Engineer: The target is a cyclophilin TM1367-like domain-containing protein from a Candidatus Bathyarchaeota archaeon: MSGDISRIKVKFTVEDLLDADGELVRFLAPRTVEALVRAMPIHGVTAVMKGMVYFSTPVRVGSEKPRLHVEGGMIAYWPMTSSICIFLDKSQPYSPMNIVGNLSVDPSVFREVGTGRRIRMVRY

The starting design is an 87-residue minibinder: PDVDKMLEKGEMPGLFKKYKKKIKKIKDKDSAAFAQNILDDAKDTHKNVKRLKKEGKDPELYNTFLTELRALVFLLVEHVKSALAAN

Where do they meet?

Analyst: Binder helices 3 and 4 flank the target's loop residue Tyr94. Helix 4 also runs across target Val45, Ala47, Met49 and Tyr54 in the strands, and Met80, Thr81 and Thr115 in the loops. All structures and outcomes here are computed predictions, not measurements.

Engineer: Does Asp41Arg + Thr64Ile disrupt association with the target?

Analyst: Yes, predicted association is severely disrupted. Binder Asp41 originally hydrogen-bonds to target Tyr94, while binder Thr64 skims the strands. The candidate cannot be placed reliably, so neither mutation can be singled out.

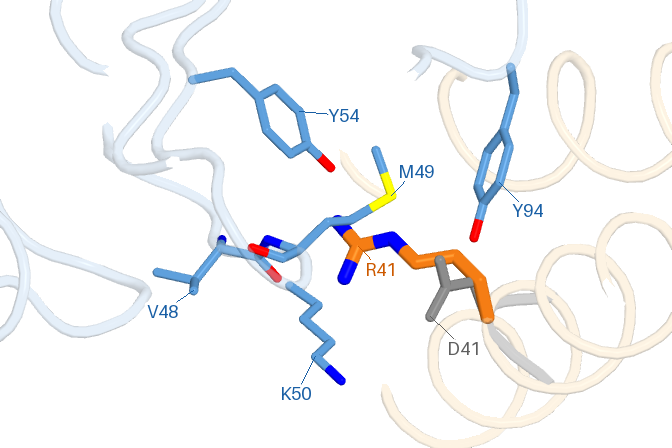
Asp41Arg overlaid on the earlier pose, with the old side chain gray, the new orange, and target residues including Met49, Lys50 and Tyr94 blue. These views use one predicted model apiece and draw its polar contacts as dashes; a bond that most other predictions lack is treated as absent in the text.

Engineer: Would Glu68Ala + Ala71Val disrupt binding?

Analyst: No, it greatly enhances predicted binding and becomes the current lead. On helix 4, Ala68 gives up a hydrogen bond to target Tyr54 but still touches it, and Val71 reaches target Thr81 as well as Met80. Helix 3 gains contacts with target Pro93 and Lys50. Removing a partly buried charge and filling a small gap may both help.

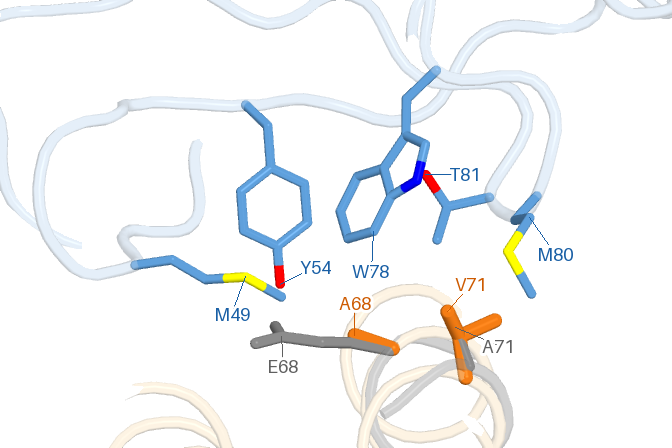
Glu68Ala + Ala71Val beside target Tyr54, Met80 and Thr81.

Engineer: Does Leu15Phe + Lys20Glu + Pro59Gln hurt binding?

Analyst: No, modelled binding is essentially unchanged, so the current lead stays. These positions on helices 2 and 4 make no lasting target contact before or after.

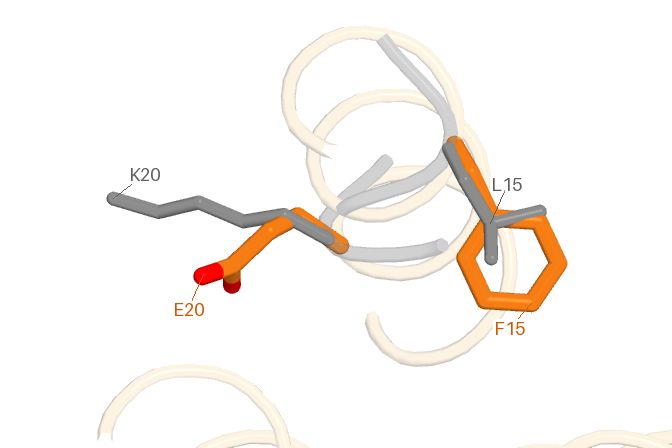
Leu15Phe + Lys20Glu, with no target residue nearby.

Engineer: Does Ile38Met + Ala68Leu + Leu75Asn bind more tightly than the current lead?

Analyst: No, predicted binding is weaker. Met38 keeps contact with target Tyr94, but Leu68 shifts from target Tyr54 to Met49 and Trp78. Polar Asn75 only grazes target Met80, Tyr94 and Ser95, where leucine sits snugly, so lost nonpolar packing may contribute.

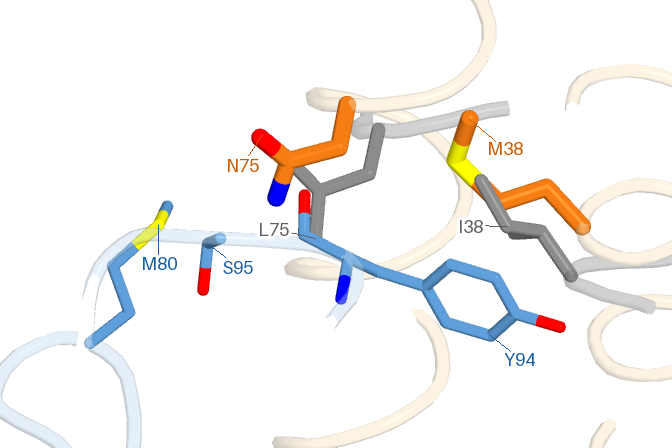
Leu75Asn + Ile38Met near target Met80, Tyr94 and Ser95.

Engineer: Does Glu60Asn + Thr67Leu + Val71Phe disrupt association?

Analyst: Yes, computed association falls sharply. Along helix 4, Asn60 loses target Val45, Leu67 stays on target Thr81, and Phe71 leaves that threonine for target Tyr94 and Ser95. The ring may crowd the loop, since binder Phe34 loses target Gln92 and Pro93.

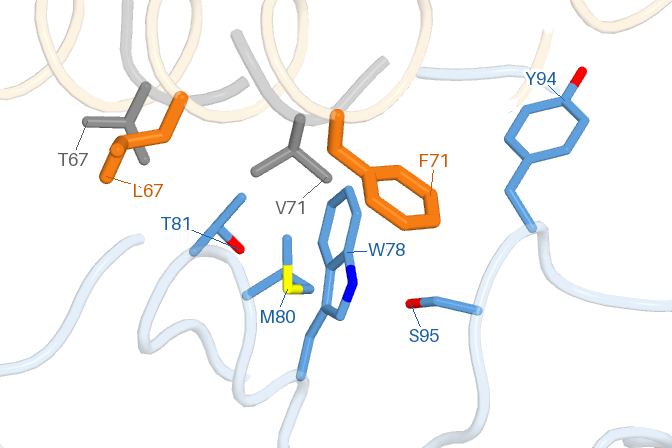
Val71Phe + Thr67Leu near target Met80, Thr81 and Tyr94.

Engineer: Would Asn37Tyr + Leu61Trp + Phe65Val disrupt binding?

Analyst: Yes, a large loss is predicted. Tyr37 lacks the earlier backbone hydrogen bond to target Tyr94, and the shorter Val65 no longer reaches target Ala47 or Thr115. Trp61 adds contact with target Gly116, apparently without compensating.

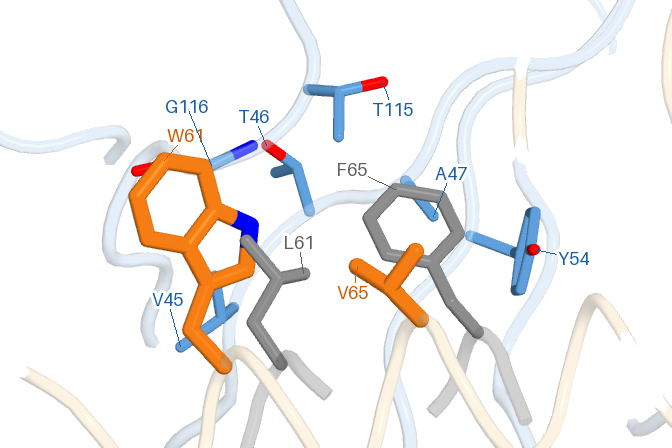
Leu61Trp + Phe65Val near target Val45, Ala47 and Thr115.

Engineer: Does Ile38Phe + Val71Phe hurt binding?

Analyst: Yes, it badly hurts predicted binding. In the current lead, Ile38 meets target Tyr94, and Val71 meets target Met80 and Thr81. The rings may be too bulky, but there is no trustworthy pose to confirm that.

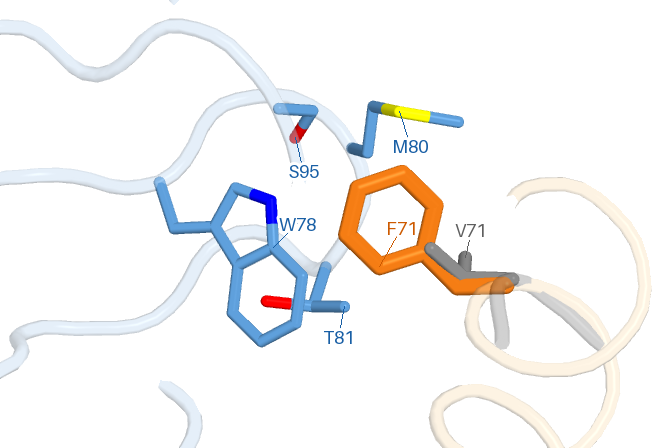
Val71Phe overlaid on the earlier pose, near target Trp78, Met80 and Thr81.

Engineer: Does Pro59Gln + Lys81Arg bind more tightly?

Analyst: No, expected binding is about the same. Neither helix 4 position engages the target with either side chain.

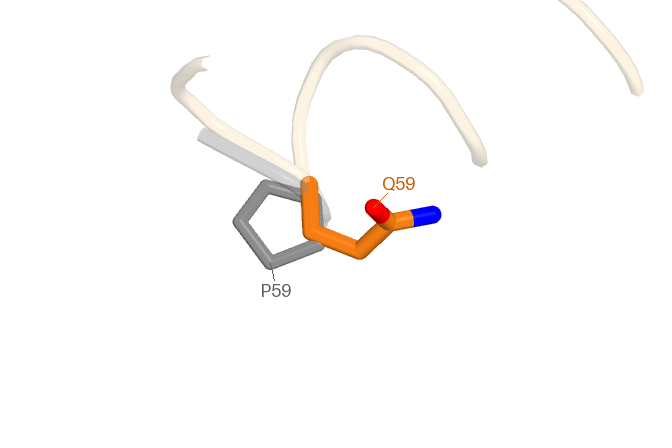
Pro59Gln, with no target residue in range.

Engineer: Does Glu60Ala + Phe65Asp + Leu75Val disrupt association?

Analyst: Yes, modelled association is far weaker, despite new hydrogen bonds elsewhere. Ala60 hardly reaches target Val45, Asp65 only brushes target Ala47 and Thr115, and Val75 loses target Ser95. Shrinking all three probably leaves helix 4 poorly packed.

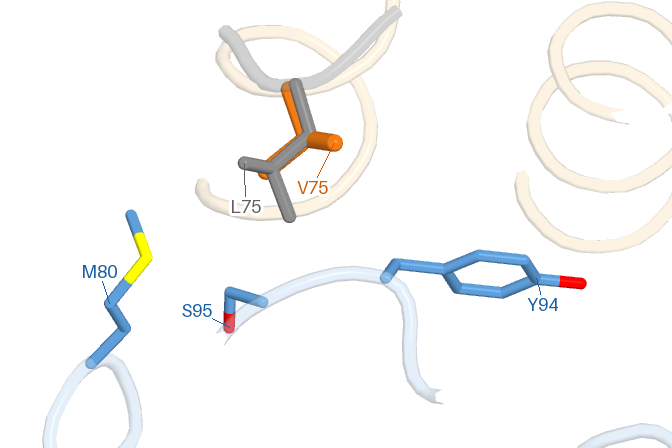
Leu75Val beside target Met80, Tyr94 and Ser95.

Engineer: Would Asp2Asn + Lys81Arg disrupt binding?

Analyst: No, predicted binding looks undisturbed, and the current lead stands. These loop and helix 4 positions remain outside the interface.

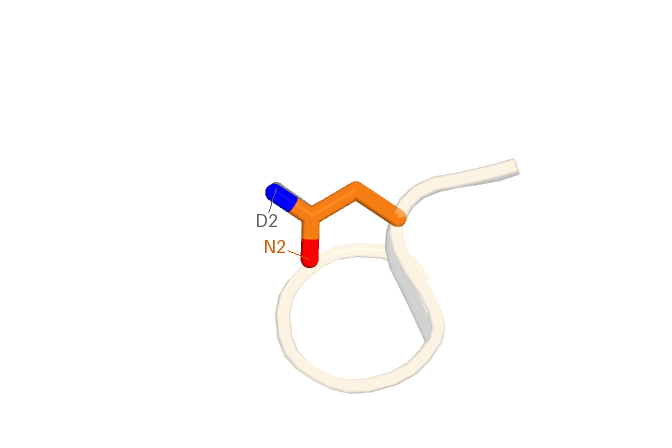
Asp2Asn, with no target residue close by.

Engineer: Does Tyr19Glu + Lys43Gln + Phe65Leu hurt binding?

Analyst: No, it helps predicted binding, and all three mutations join the current lead. Binder positions 19 and 43 stay off the target. Leu65 touches target Ala47 and Thr115 more lightly than phenylalanine does, while binder Leu61 gains target Gly116. Helix 4 may settle better, but the contacts do not clearly explain the gain.

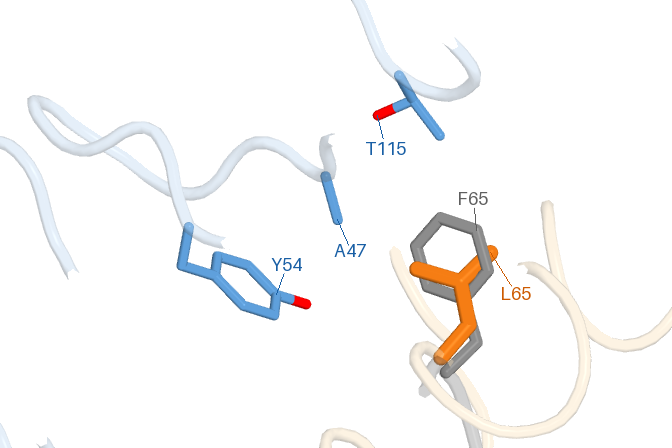
Phe65Leu near target Ala47, Tyr54 and Thr115.

Engineer: Does Phe34Leu + Ala68Val + Leu72Phe bind more tightly than this lead?

Analyst: No, computed binding is much weaker. Val68 and Phe72 both reach target Trp78, but Leu34 loses target Gln92 and Pro93, and binder Asn37 and Asp41 lose target Lys50. Extra bulk on helix 4 may push helix 3 away.

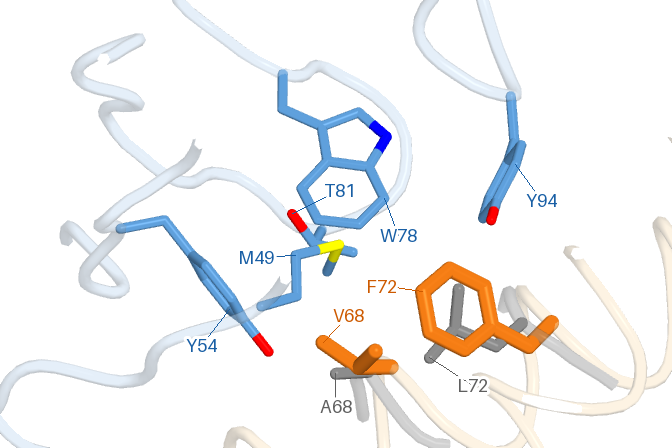
Ala68Val + Leu72Phe among target Met49, Tyr54, Trp78 and Tyr94.

Engineer: Does Gly10Asp + Asp40Glu + His46Tyr disrupt association?

Analyst: No, predicted association is essentially unaffected, so the mutations are not kept. Binder positions 10 and 46 remain clear of the target. The longer Glu40 turns a glancing contact with target Lys50 into a salt bridge, perhaps worth little because water competes for both charges.

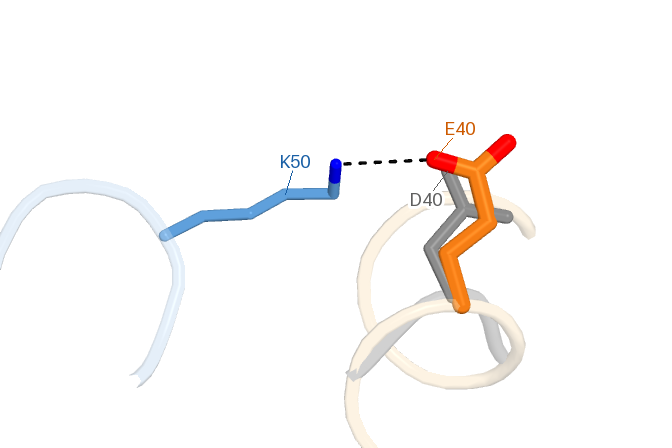
Asp40Glu beside target Lys50.

Engineer: Would Leu61Met + Leu65Ile disrupt binding?

Analyst: Yes, modelled binding weakens. Met61 keeps target Val45 and Thr115 but loses Gly116, while Ile65 remains a marginal contact. Both mutations preserve nonpolar character, suggesting that shape matters here.

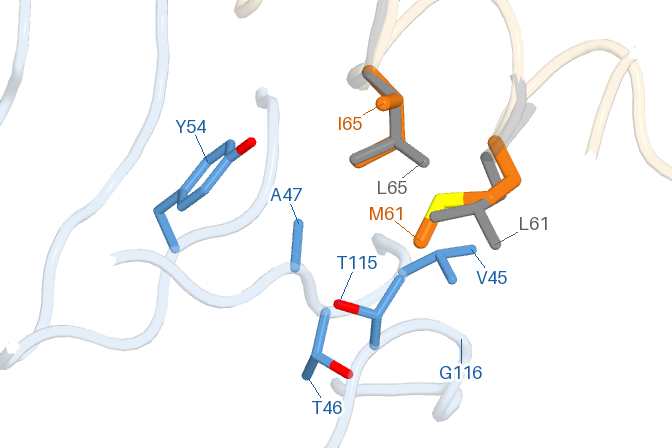
Leu61Met + Leu65Ile near target Val45, Ala47, Thr115 and Gly116.

Engineer: Does Ile38Phe + Glu60Gln + Leu61His hurt binding?

Analyst: Yes, it is predicted to hurt. Phe38 still meets target Tyr94, but neighbouring binder Phe34 loses target Pro93. Neutral Gln60 forfeits the salt bridge to target Arg118. His61 adds hydrogen bonds to target Thr115 and Gly116, which may not repay the cost of taking a polar ring out of water.

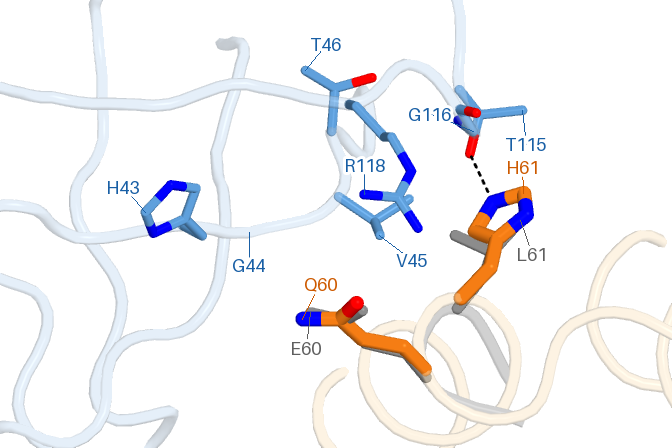
Leu61His + Glu60Gln near target Val45, Thr115, Gly116 and Arg118.

Engineer: Does Ile38Arg + Leu75Tyr bind more tightly?

Analyst: No, expected binding is far weaker. Arg38 adds a hydrogen bond to the backbone of target Tyr94, but Tyr75 trades that residue for target Pro96, and binder Asn37 loses its hold on it too. The larger side chains seem to spoil the fit around this loop.

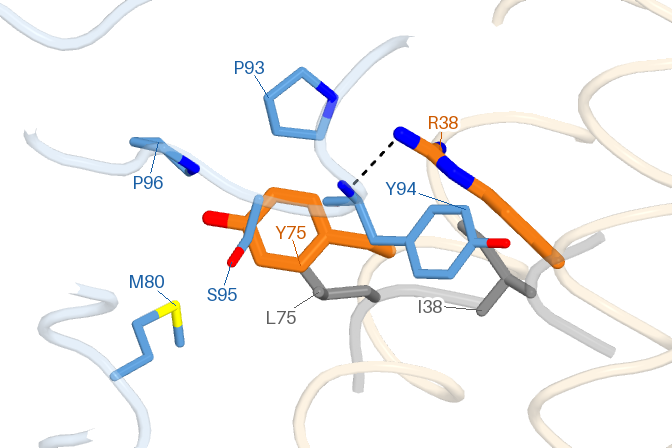
Leu75Tyr + Ile38Arg around target Tyr94, Ser95 and Pro96.

Engineer: Does Phe34Arg + Asp58Asn + Ala68Gln disrupt association?

Analyst: Yes, predicted association drops steeply. Arg34 replaces aromatic packing along target Gln92, Pro93 and Tyr94 with a hydrogen bond to the proline's backbone. Binder loop position 58 stays out of contact. Gln68 hydrogen-bonds to target Tyr54, as the starting glutamate does, while helix 3 loses target Lys50. Polar bonds appear a poor substitute for close fit here.

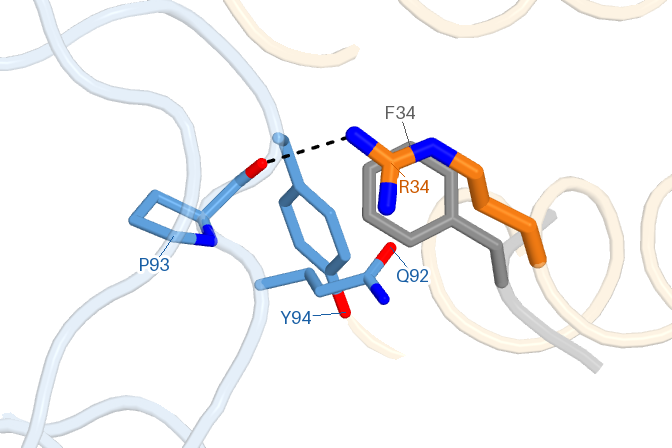
Phe34Arg beside target Gln92, Pro93 and Tyr94.

Engineer: Would Phe34Leu + Ile38Asn + Leu65Val disrupt binding?

Analyst: Yes, computed binding is heavily disrupted. Leu34 merely grazes target Gln92, and binder Val65 stays peripheral. Asn38 still touches target Tyr94, but binder Asn37 lets go of it. Helix 3 probably needs its nonpolar side chains to hold this loop.

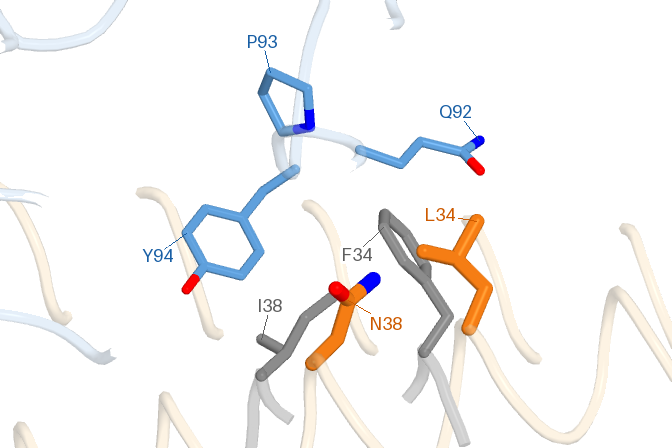
Phe34Leu + Ile38Asn near target Gln92, Pro93 and Tyr94.

Engineer: Does Ile38Lys + Asp40Ser + Leu61Lys hurt binding?

Analyst: Yes, predicted binding suffers greatly. Charges replace the nonpolar groups facing target Tyr94 and Val45, and an acid near target Lys50 disappears. Burying lysines is a plausible cost, though the candidate's placement is too uncertain to tell.

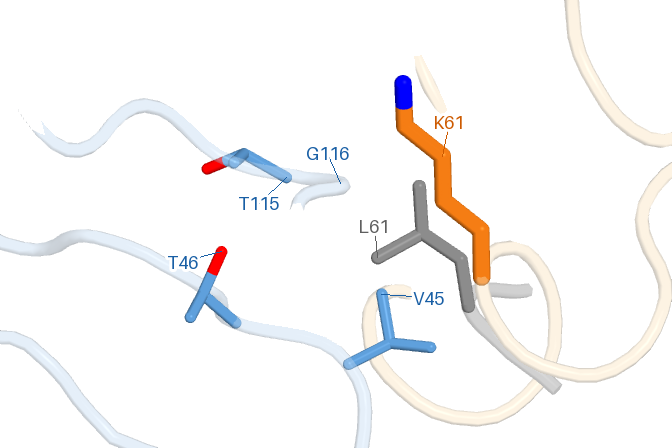
Leu61Lys overlaid on the earlier pose, near target Val45, Thr115 and Gly116.

Engineer: Which design comes out best?

Analyst: The one carrying Glu68Ala + Ala71Val and Tyr19Glu + Lys43Gln + Phe65Leu. It is predicted to bind far better than the start, with a confidently modelled interface: PDVDKMLEKGEMPGLFKKEKKKIKKIKDKDSAAFAQNILDDAQDTHKNVKRLKKEGKDPELYNTLLTALRVLVFLLVEHVKSALAAN

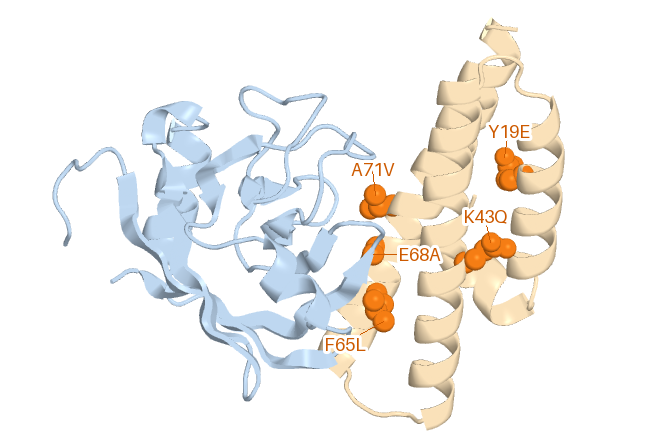
The final complex, with the target pale blue, the binder pale orange and the mutated side chains as orange spheres.

Engineer: What does this target want from a binder?

Analyst: The predictions favor enclosing target Tyr94 with the binder's aromatic Phe34 and aliphatic Ile38, Leu72 and Leu75, supported by hydrogen bonds from binder Asn37, Asp41 and His79. Along helix 4, they favor small Ala68 against target Tyr54, compact Val71 against target Trp78, Met80 and Thr81, Leu61 against target Val45, Thr115 and Gly116, and acidic Glu60 near target Arg118. Leucine appears to suit binder position 65 at the edge.

They disfavor candidates that add bulk at binder positions 68, 71 or 72, remove the ring at 34, or put polar or charged groups at 38, 61 or 75, even when new hydrogen bonds form. Because every candidate combines mutations, these preferences for individual positions remain inferences.